A phenylalanine near the start of the target's first helix is the most distinctive feature of this site: an aromatic side chain that several binder residues surround at once. The target is a PucR family transcriptional regulator from Nocardioides faecalis, possibly one domain of it. The binder is a 94-residue, three-helix miniprotein. The structures are computed models, and the binding outcomes are likewise computer estimates from predicted interfaces; nothing here has been measured.

Target sequence: MPPTFARIRRDLGRLLAGDGSLATAAVPGEAGQLREVLVVPLTVRSHTADDAEIRLLIEATVSHAHGGRIDRAELERIALGVVVPAAAAWVRRHPLSELQTAIDANPTLPAVEETARDQVAALGGDLVALTLVAGEHLLLSPSAEVIDGAR

Starting binder sequence: SEFEEEFKEIFELFKKALAKIGKKIDKAIKNKEKDIKEIEQMLNKLYILFKQLVKEYKKNGGDGEMDKEIKKLRNEFKKIMWKLWRYEEDLDSQ

This is the structural model for those sequences.
């Protein structure tokens, strides 16, 4: 079994067992020491510059700037307080077509990550990674599109 | 093959998981539950895992046998996510 399948099966099992806690991971830190990170799913609801309603599902990976045990509630609060507003502002600055083009080119959302990084750091956090998982636009018509980063 | 069989086993677990979460959403809507954060988190986590599964399938040379089933389940995810989003809008308007 591929290592990724084994991890996915394990994480799915935990989710189905009612473990609603946010996922943590260990990544290499400075000097090879393992560093704990928190994976935070974030929903962003905003309007584009051309007034299309969209919803983004973003995965933010965060940690504390100086190591130690993570405080899940604090890291979740930082992610919600910084990354969601940064993504919402990015959505408001662009028409829908430009957002789709940017997402297709780089689903790590570098413009959002760049804006959020300093603010997360100012609160004692570290924004390790940012990825768009899914997006959809809500039109008055029933043919909503979902922005899908998996190709 | 062993790879295709393992994918199919995990894929069936996703179908069952999505059906379970869909029932929780239907119940929440019927009961007019106002705090749906946990259900939304479950759906978001499941979708993230599903996209990872599909990416791994395509990366490891899946032969396309499951492409139709993958598309069907992705559409079901979208349907359920849309249902939850509409309910969230109804809650926000109260």
């Amino acid at each position: 079994m591929p290592p990724t399948f084994a991890r996915i099966r394990r994480d799915l099992g935990r989710l189905l067992a009612g473990d609603g806690s946010l996922a943590t991971a260990a990544v290499p830190g400075e000097a090879g020491q393992l560093r704990e990170v928190l994976v935070v799913p974030l929903t962003v609801r905003s309007h584009t510059a051309d007034d299309a309603e969209i919803r983004l599902l973003i995965e933010a990976t965060v940690s504390h700037a100086h190591g130690g045990r993570i405080d899940r509630a604090e890291l979740e609060r930082i992610a919600l307080g910084v990354v969601v507003p940064a993504a919402a502002a990015w959505v408001r600055r662009h028409p829908l077509s430009e957002l789709q083009t940017a997402i297709d080119a780089n689903p790590t959302l570098p413009a959002v990550e760049e804006t959020a990084r300093d603010q997360v750091a100012a609160l004692g956090g570290d924004l390790v990674a940012l990825t768009l998982v899914a997006g959809e636009h809500l039109l008055l018509s029933p043919s909503a599109e979902v922005i899908d980063g998996a190709r | 093959s062993e790879f295709e069989e393992e994918f199919k086993e995990i894929f069936e677990l996703f179908k069952k998981a999505l059906a379970k979460i869909g029932k929780k959403i239907d119940k929440a809507i019927k009961n007019k539950e106002k705090d749906i954060k946990e259900i939304e988190q479950m759906l978001n986590k499941l979708y993230i895992l599903f996209k990872q599964l599909v990416k791994e399938y395509k990366k490891n040379g899946g032969d396309g046998e499951m492409d139709k089933e993958i598309k069907k389940l992705r559409n079901e995810f979208k349907k359920i996510m849309w249902k939850l989003w509409r309910y969230e809008e109804d809650l926000d308007s109260q």

In the starting model, target F5 meets F3, E6, F7 and I10 from binder helix 1 and L53 and E56 from helix 2. Further along, target L12, L15 and L16 form a greasy strip facing both helices. Binder N44, I48 and K51 reach the target's strand residues T43 and L57 and its loop residue V133. Helix 3 covers a charged edge, where D92 and E88 pair with target R45, while E89 sits near the like-charged E53. This design is the first reference.

## Candidate 1: L49M, E56H, K58P

L49M, E56H and K58P together are predicted to be harmless, with no real gain, so the reference stays as it was. On helix 2, L49 lies against target D11 and L12; M49 keeps both and adds L15. E56 loses most of its contact with T4 and F5 as histidine, and position 58 has no steady contact either way. The likely reason for the small effect is that methionine is also apolar and suits the same leucine-rich surface.

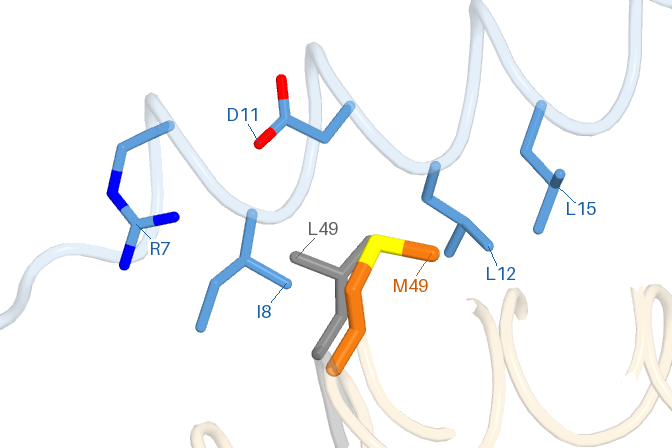
Close-up of L49M, with the old side chain in gray, the new one in orange and target residues R7, I8, D11, L12 and L15 in blue. In every panel, a dashed line is a polar contact in that particular model; only those that persist from model to model count as bonds in the text.

## Candidate 2: Q52H

Q52H, made alone, leaves predicted binding about level, and the reference is kept. Q52, in the middle of helix 2, hydrogen-bonds to target R7 and rests on I8. H52 gives up the hydrogen bond and only grazes I8 and E59, and the salt bridge between binder E40 and target R55 also disappears. The contacts suggest a loss that the prediction does not show.

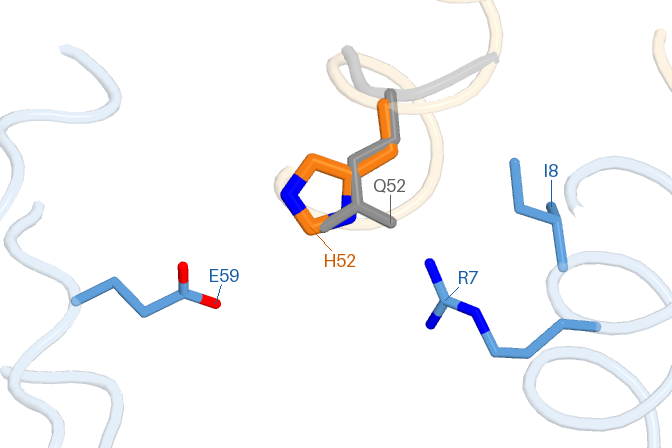
Close-up of Q52H beside target residues R7, I8 and E59.

## Candidate 3: E6D, K45Q, E89R

The trio E6D, K45Q and E89R is a better predicted binder, and all three substitutions carry forward into the new reference. On helix 3, E89 sits near target E53, a like charge; R89 forms a salt bridge with it. D6 loses a hydrogen bond to the backbone of M1 but touches M1, P2 and F5. Q45 keeps L15 while losing L22 and its hydrogen bonds to the backbone of G20 and S21. Replacing repulsion with attraction at E53 is a plausible source of the gain, though the three changes are not separated.

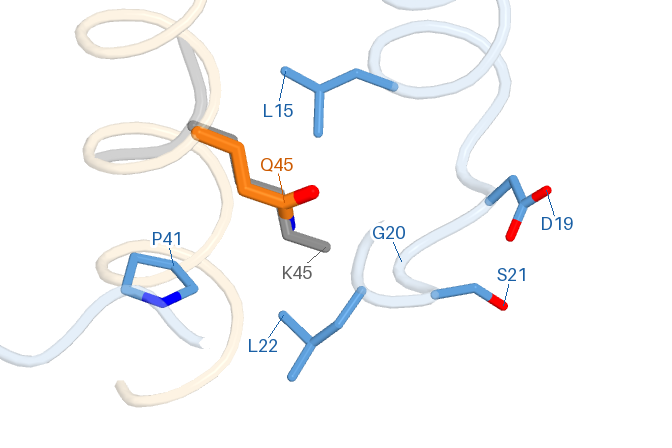
Close-up of K45Q near target residues L15, D19, G20, S21, L22 and P41.

## Candidate 4: Y47H, L49H, D92N

With Y47H, L49H and D92N, predicted binding is far weaker, and none is kept. H47 trades target A134 for L57. H49 gains a hydrogen bond to D11 and touches I8, but leaves L12. N92, like D92 in this reference, only brushes R45. Placing a polar ring where leucine met the apolar strip may be part of the cost, but the trio cannot assign it.

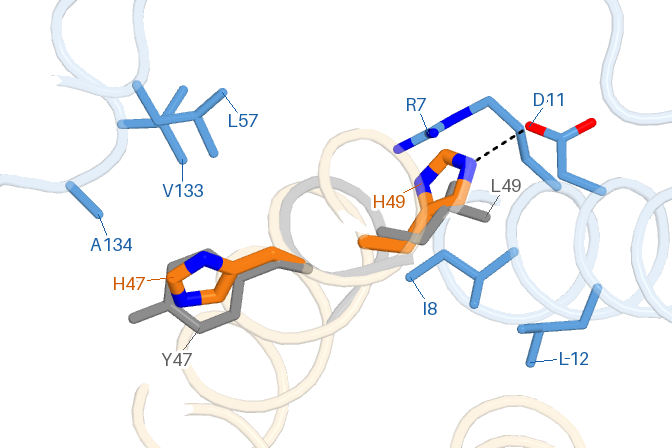
Close-up of Y47H and L49H, with target residues R7, I8, D11, L12, L57, V133 and A134.

## Candidate 5: L46N, W82G, R89F

L46N, W82G and R89F make a poorer predicted binder, so the reference stands. L46 on helix 2 rests against target L15; N46 has only slight contact there. On helix 3, W82 covers L138, and G82 has no side chain to do so. F89 reaches L138 and still touches E53, but cannot form the salt bridge. The likely common thread is lost apolar cover and lost charge pairing, with no way to rank the three.

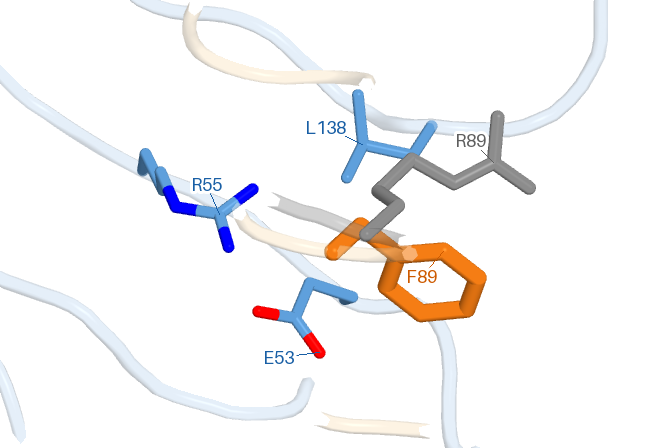
Close-up of R89F with the old binder laid onto the new pose, showing target residues E53, R55 and L138.

## Candidate 6: Y47F, I48L, L53K

Y47F, I48L and L53K are together predicted to be strongly harmful, and the reference is unchanged. F47 shifts from target A134 to V133, while L48 keeps both P41 and V133. L53 touches F5 and I8; K53 retains only I8, and binder F3 also lets go of F5. A charged lysine beside these apolar residues is the most suspicious change, though the combination leaves that unproven.

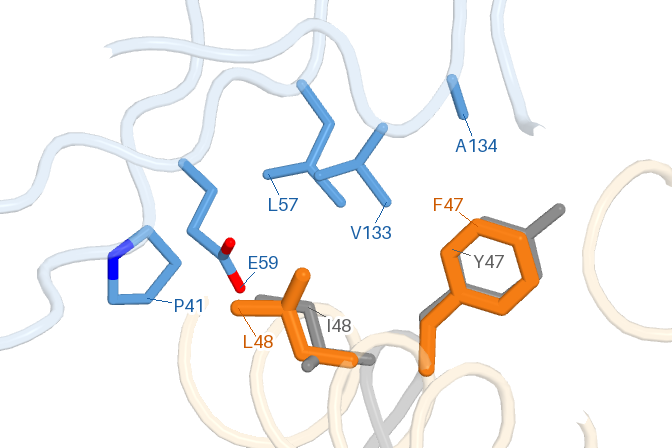
Close-up of Y47F and I48L around target residues P41, L57, E59, V133 and A134.

## Candidate 7: L13Q, E56L, E88R

L13Q, E56L and E88R are expected to reduce affinity greatly, and the reference remains. The whole pose shifts. L13 on helix 1 lies along target R9, which Q13 barely reaches. L56 keeps T4 and F5 and adds I8, so local contact there grows. E88 lightly touches R45, whereas R88 has no steady contact; like charges facing each other could contribute, but the shift may stem from any of the three.

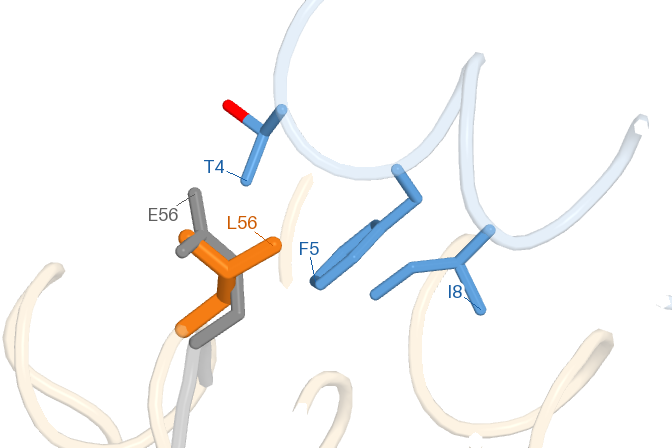
Close-up of E56L beside target residues T4, F5 and I8.

## Candidate 8: M81Q

M81Q alone makes a far poorer predicted binder, and M81 is retained. At the start of helix 3, M81 only lightly touches target R55, L57 and E136. With Q81 the pose moves, the side chain grazes V128 and A129, and binder N44 loses both T43 and L57. Methionine's apolar character may matter here, but its slight contacts do not explain so large an effect.

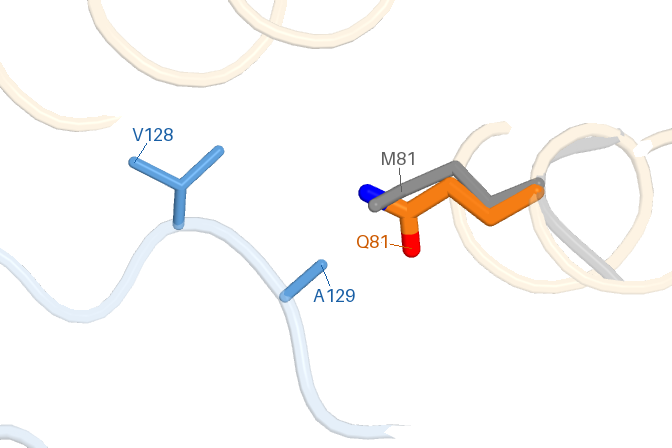
Close-up of M81Q with the old binder laid onto the new pose, near target residues V128 and A129.

## Candidate 9: F7W, L13F, Q45H

F7W, L13F and Q45H bring much weaker predicted binding, so the reference is not replaced. W7 still meets target F5, F13 swaps R9 for L12, and H45 touches L22 and P41 as well as L15. Elsewhere, binder F3 loses P2 and W85 loses E53. The substituted positions keep or gain contact, so the contacts do not explain the size of the drop.

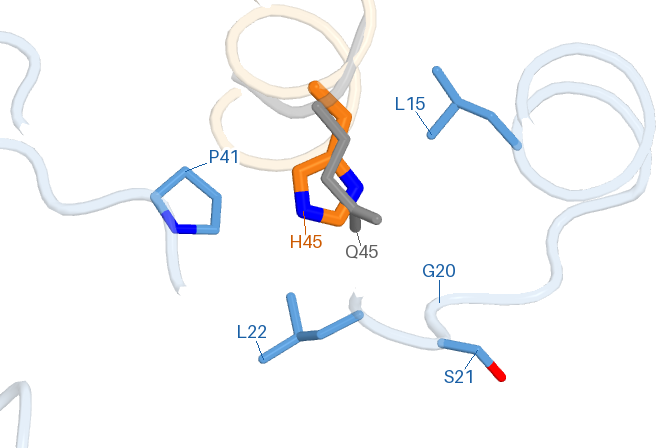
Close-up of Q45H with target residues L15, G20, S21, L22 and P41.

## Candidate 10: A17W, Q52K, L53M

A17W, Q52K and L53M are predicted to be neutral as a set, and the reference is kept. W17 stays against target L16, as A17 does. K52 exchanges the hydrogen bond to R7 for a salt bridge with E59. M53 keeps I8 but loses F5. One polar contact replaces another and one apolar side chain replaces another, which may be why little changes overall.

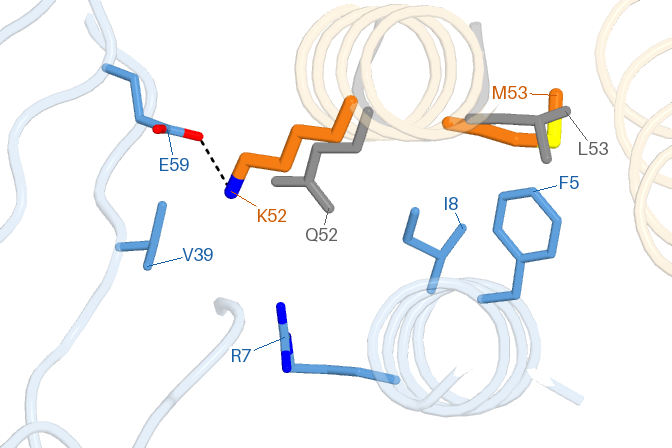
Close-up of Q52K and L53M near target residues F5, R7, I8, V39 and E59.

## Candidate 11: I48A

I48A, tested alone, is a poorer predicted binder, and I48 stays. In the middle of helix 2, I48 fits against target P41 and V133; A48 keeps V133 but no longer reaches P41. The smaller side chain probably leaves part of this apolar surface uncovered. Contacts from helix 3 to I54 and E53 fade as well.

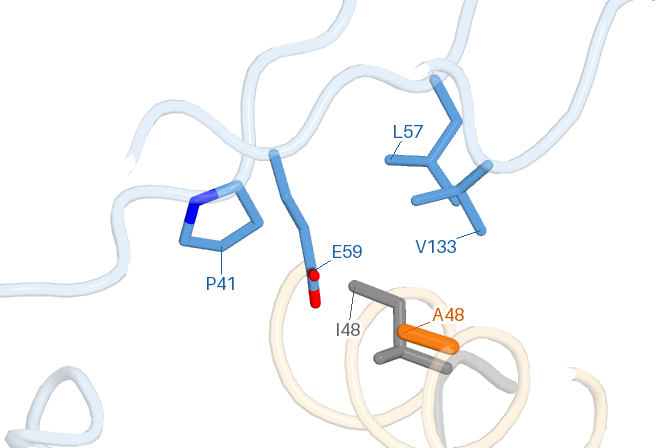
Close-up of I48A with target residues P41, L57, E59 and V133.

## Candidate 12: E88K

E88K by itself is predicted to be very harmful, and E88 is retained. E88 only skims target R45, yet with K88 the pose shifts, and N44 loses T43 and L57. Reversing the charge near a positive residue is the likeliest reason, although the slight original contact would not have foretold so large a drop.

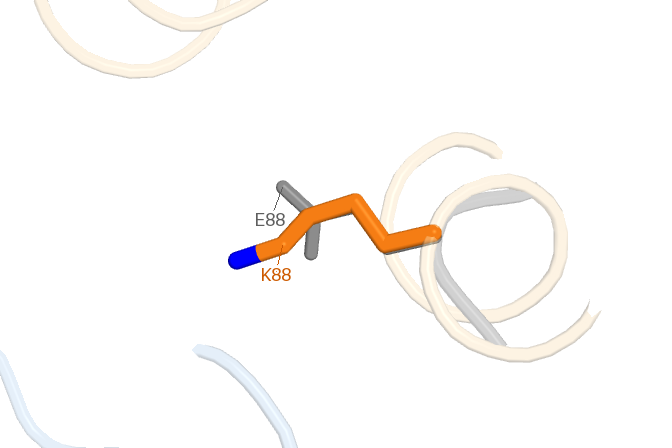
Close-up of E88K with the old binder laid onto the new pose, where no target residue is close enough to be drawn.

## Candidate 13: L49Y, E56D, E88Y

For L49Y, E56D and E88Y, the expected loss of affinity is large, and the reference stands. The model gives no trustworthy placement, so the new contacts cannot be read. What is at stake is clear: L49 against target D11 and L12, E56 against T4 and F5, and E88 near R45. A bulkier tyrosine may fit poorly at 49, but the cause is unresolved.

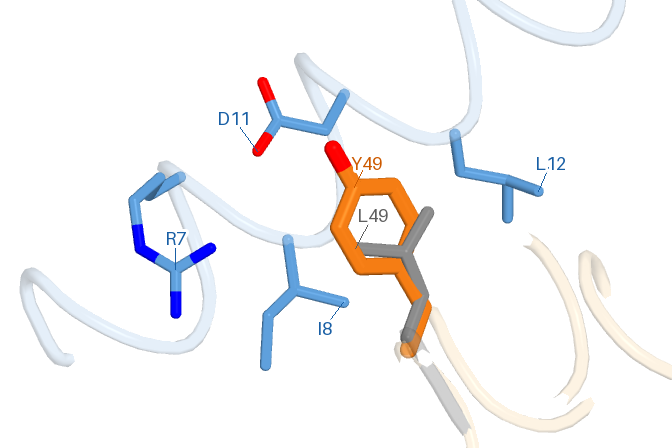
Close-up of L49Y, laid onto the earlier design's pose, with target residues R7, I8, D11 and L12.

## Candidate 14: I48W

I48W alone makes predicted binding far weaker, and I48 remains. W48 leaves target P41 and V133 for A23, V39 and E59, and hydrogen-bonds to E59. The new contacts evidently do not compensate in the prediction; the likely reason is that tryptophan is too large for the place isoleucine occupies.

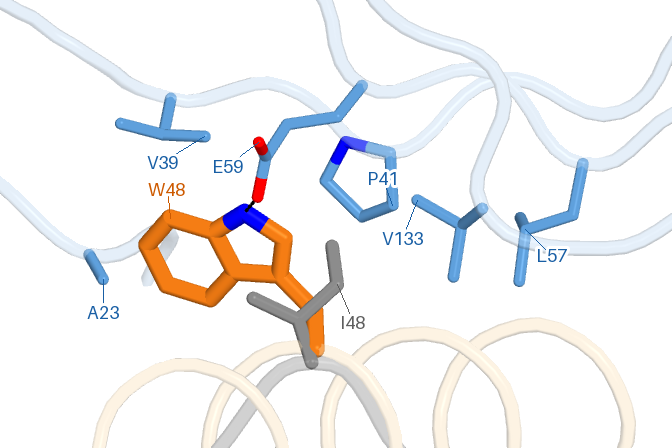
Close-up of I48W among target residues A23, V39, P41, L57, E59 and V133.

## Candidate 15: A17W, Q41N, R89Y

Combining A17W, Q41N and R89Y yields a poorer predicted binder, and the reference is unchanged. W17 again touches target L16. N41, at the start of helix 2, loses the hydrogen bond that Q41 makes to E76. Y89 touches E53 and L138 but carries no positive charge to pair with E53. Those two lost polar interactions are plausible contributors, not separated ones.

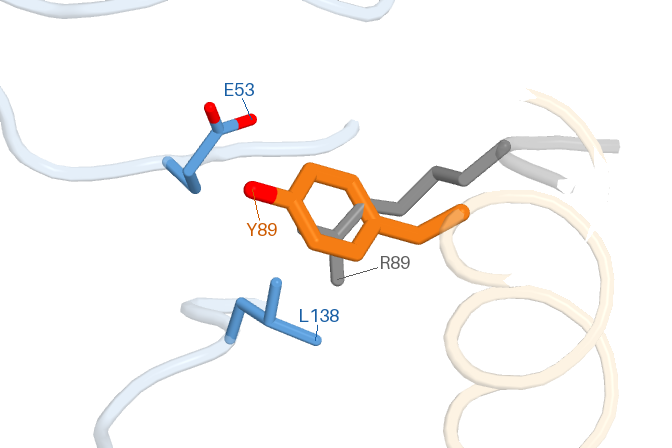
Close-up of R89Y beside target residues E53 and L138.

## Candidate 16: A17V

A17V, a single substitution, is a better predicted binder, and V17 joins the reference. On helix 1, A17 touches only target L16, while V17 meets L12, L15 and L16. A slightly larger apolar side chain probably covers the leucine strip better. Nearby, K20 gains a hydrogen bond to the backbone of L16, and Q45 gains one to the backbone of G20.

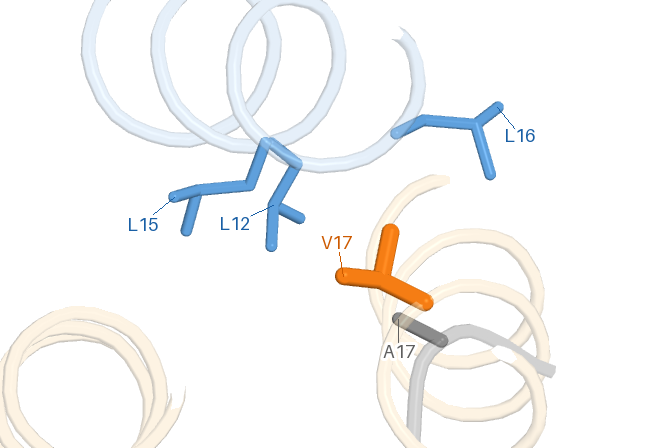
Close-up of A17V against target residues L12, L15 and L16.

## Candidate 17: Q41F, Q52H, R89Y

Q41F, Q52H and R89Y are expected to reduce affinity greatly, and none is kept. Q41 lies against target L22 and P41 in this reference, but F41 only brushes E76. H52 again loses R7, and Y89 touches E53 without a salt bridge. Lost charge pairing at E53 may contribute; Q52H was harmless alone in the starting design, so it is a less likely culprit.

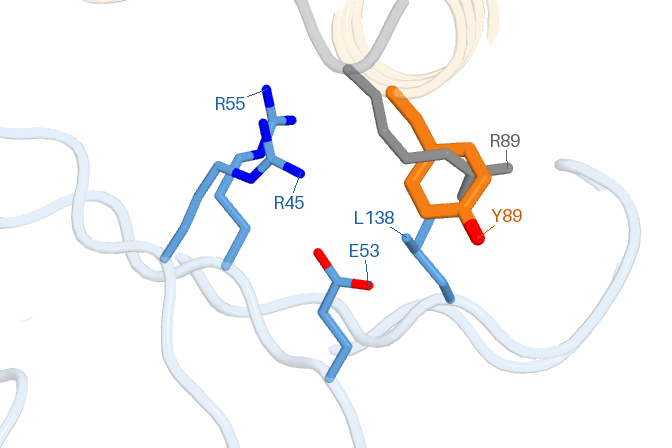
Close-up of R89Y near target residues R45, E53, R55 and L138.

## Candidate 18: M42R, N44G, D92E

M42R, N44G and D92E give a far poorer predicted binder, leaving the reference in place. M42 covers target L15 and G18; R42 gives up L15 for G20 and a hydrogen bond to the backbone of G18. N44 hydrogen-bonds to T43 and rests on L57, and G44 has no side chain to do either. E92 keeps the salt bridge with R45, so the first two changes look the more likely cause.

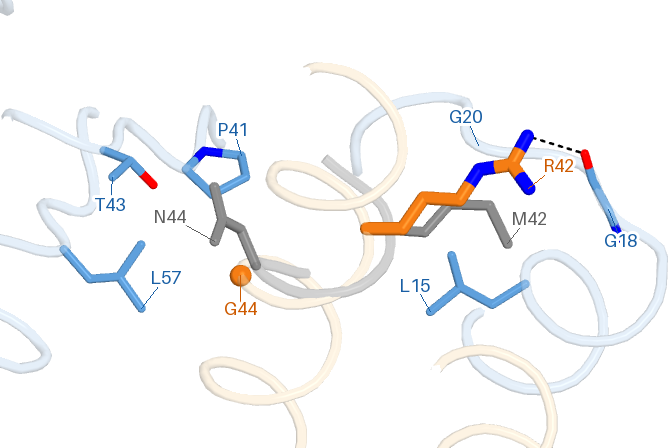
Close-up of M42R and N44G with target residues L15, G18, G20, P41, T43 and L57.

## Final design

The overall best is candidate 16, which carries E6D, A17V, K45Q and E89R. It is a far better predicted binder than the starting design, and its modelled interface is confident.

Final binder sequence: SEFEEDFKEIFELFKKVLAKIGKKIDKAIKNKEKDIKEIEQMLNQLYILFKQLVKEYKKNGGDGEMDKEIKKLRNEFKKIMWKLWRYERDLDSQ

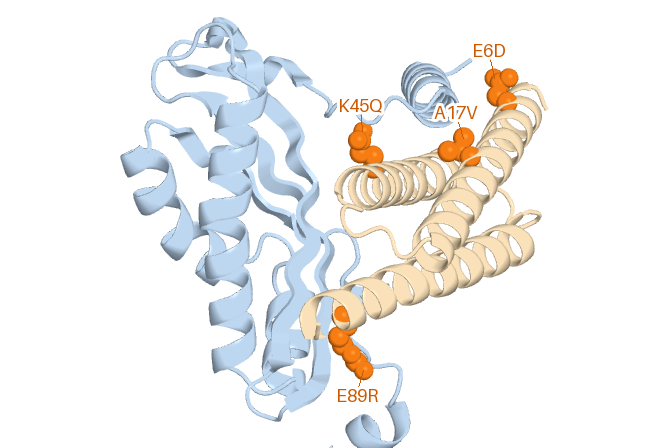
The whole final complex, with the target in pale blue, the binder in pale orange and the side chains that differ from the start as orange spheres.

## What this target wants from a binder

The predictions favor an apolar face against target F5, I8 and the L12, L15 and L16 strip. Valine at 17 has the clearest support, since it was tested alone. Leucine or methionine seems to suit 49 and 53, while histidine or tyrosine at 49 and lysine at 53 appear only in much poorer combinations.

Position 48 wants a mid-sized apolar side chain against P41 and V133: alanine is too small and tryptophan far worse, each shown alone. M81 should also stay, though its contacts do not say why.

At the charged edge, the predictions favor keeping E88 near R45, because lysine there is strongly harmful by itself. Arginine at 89 can pair with E53; it arrived in a favorable trio, and its aromatic replacements appeared only in poorer sets. N44, which holds T43 and L57, is best left alone, though its loss was tested only alongside other changes. Position 52 looks more forgiving.

The main things to avoid are positive charge near R45, polar or charged groups against the leucine strip and F5, and the assumption that a new hydrogen bond or a larger ring will repay a lost apolar fit.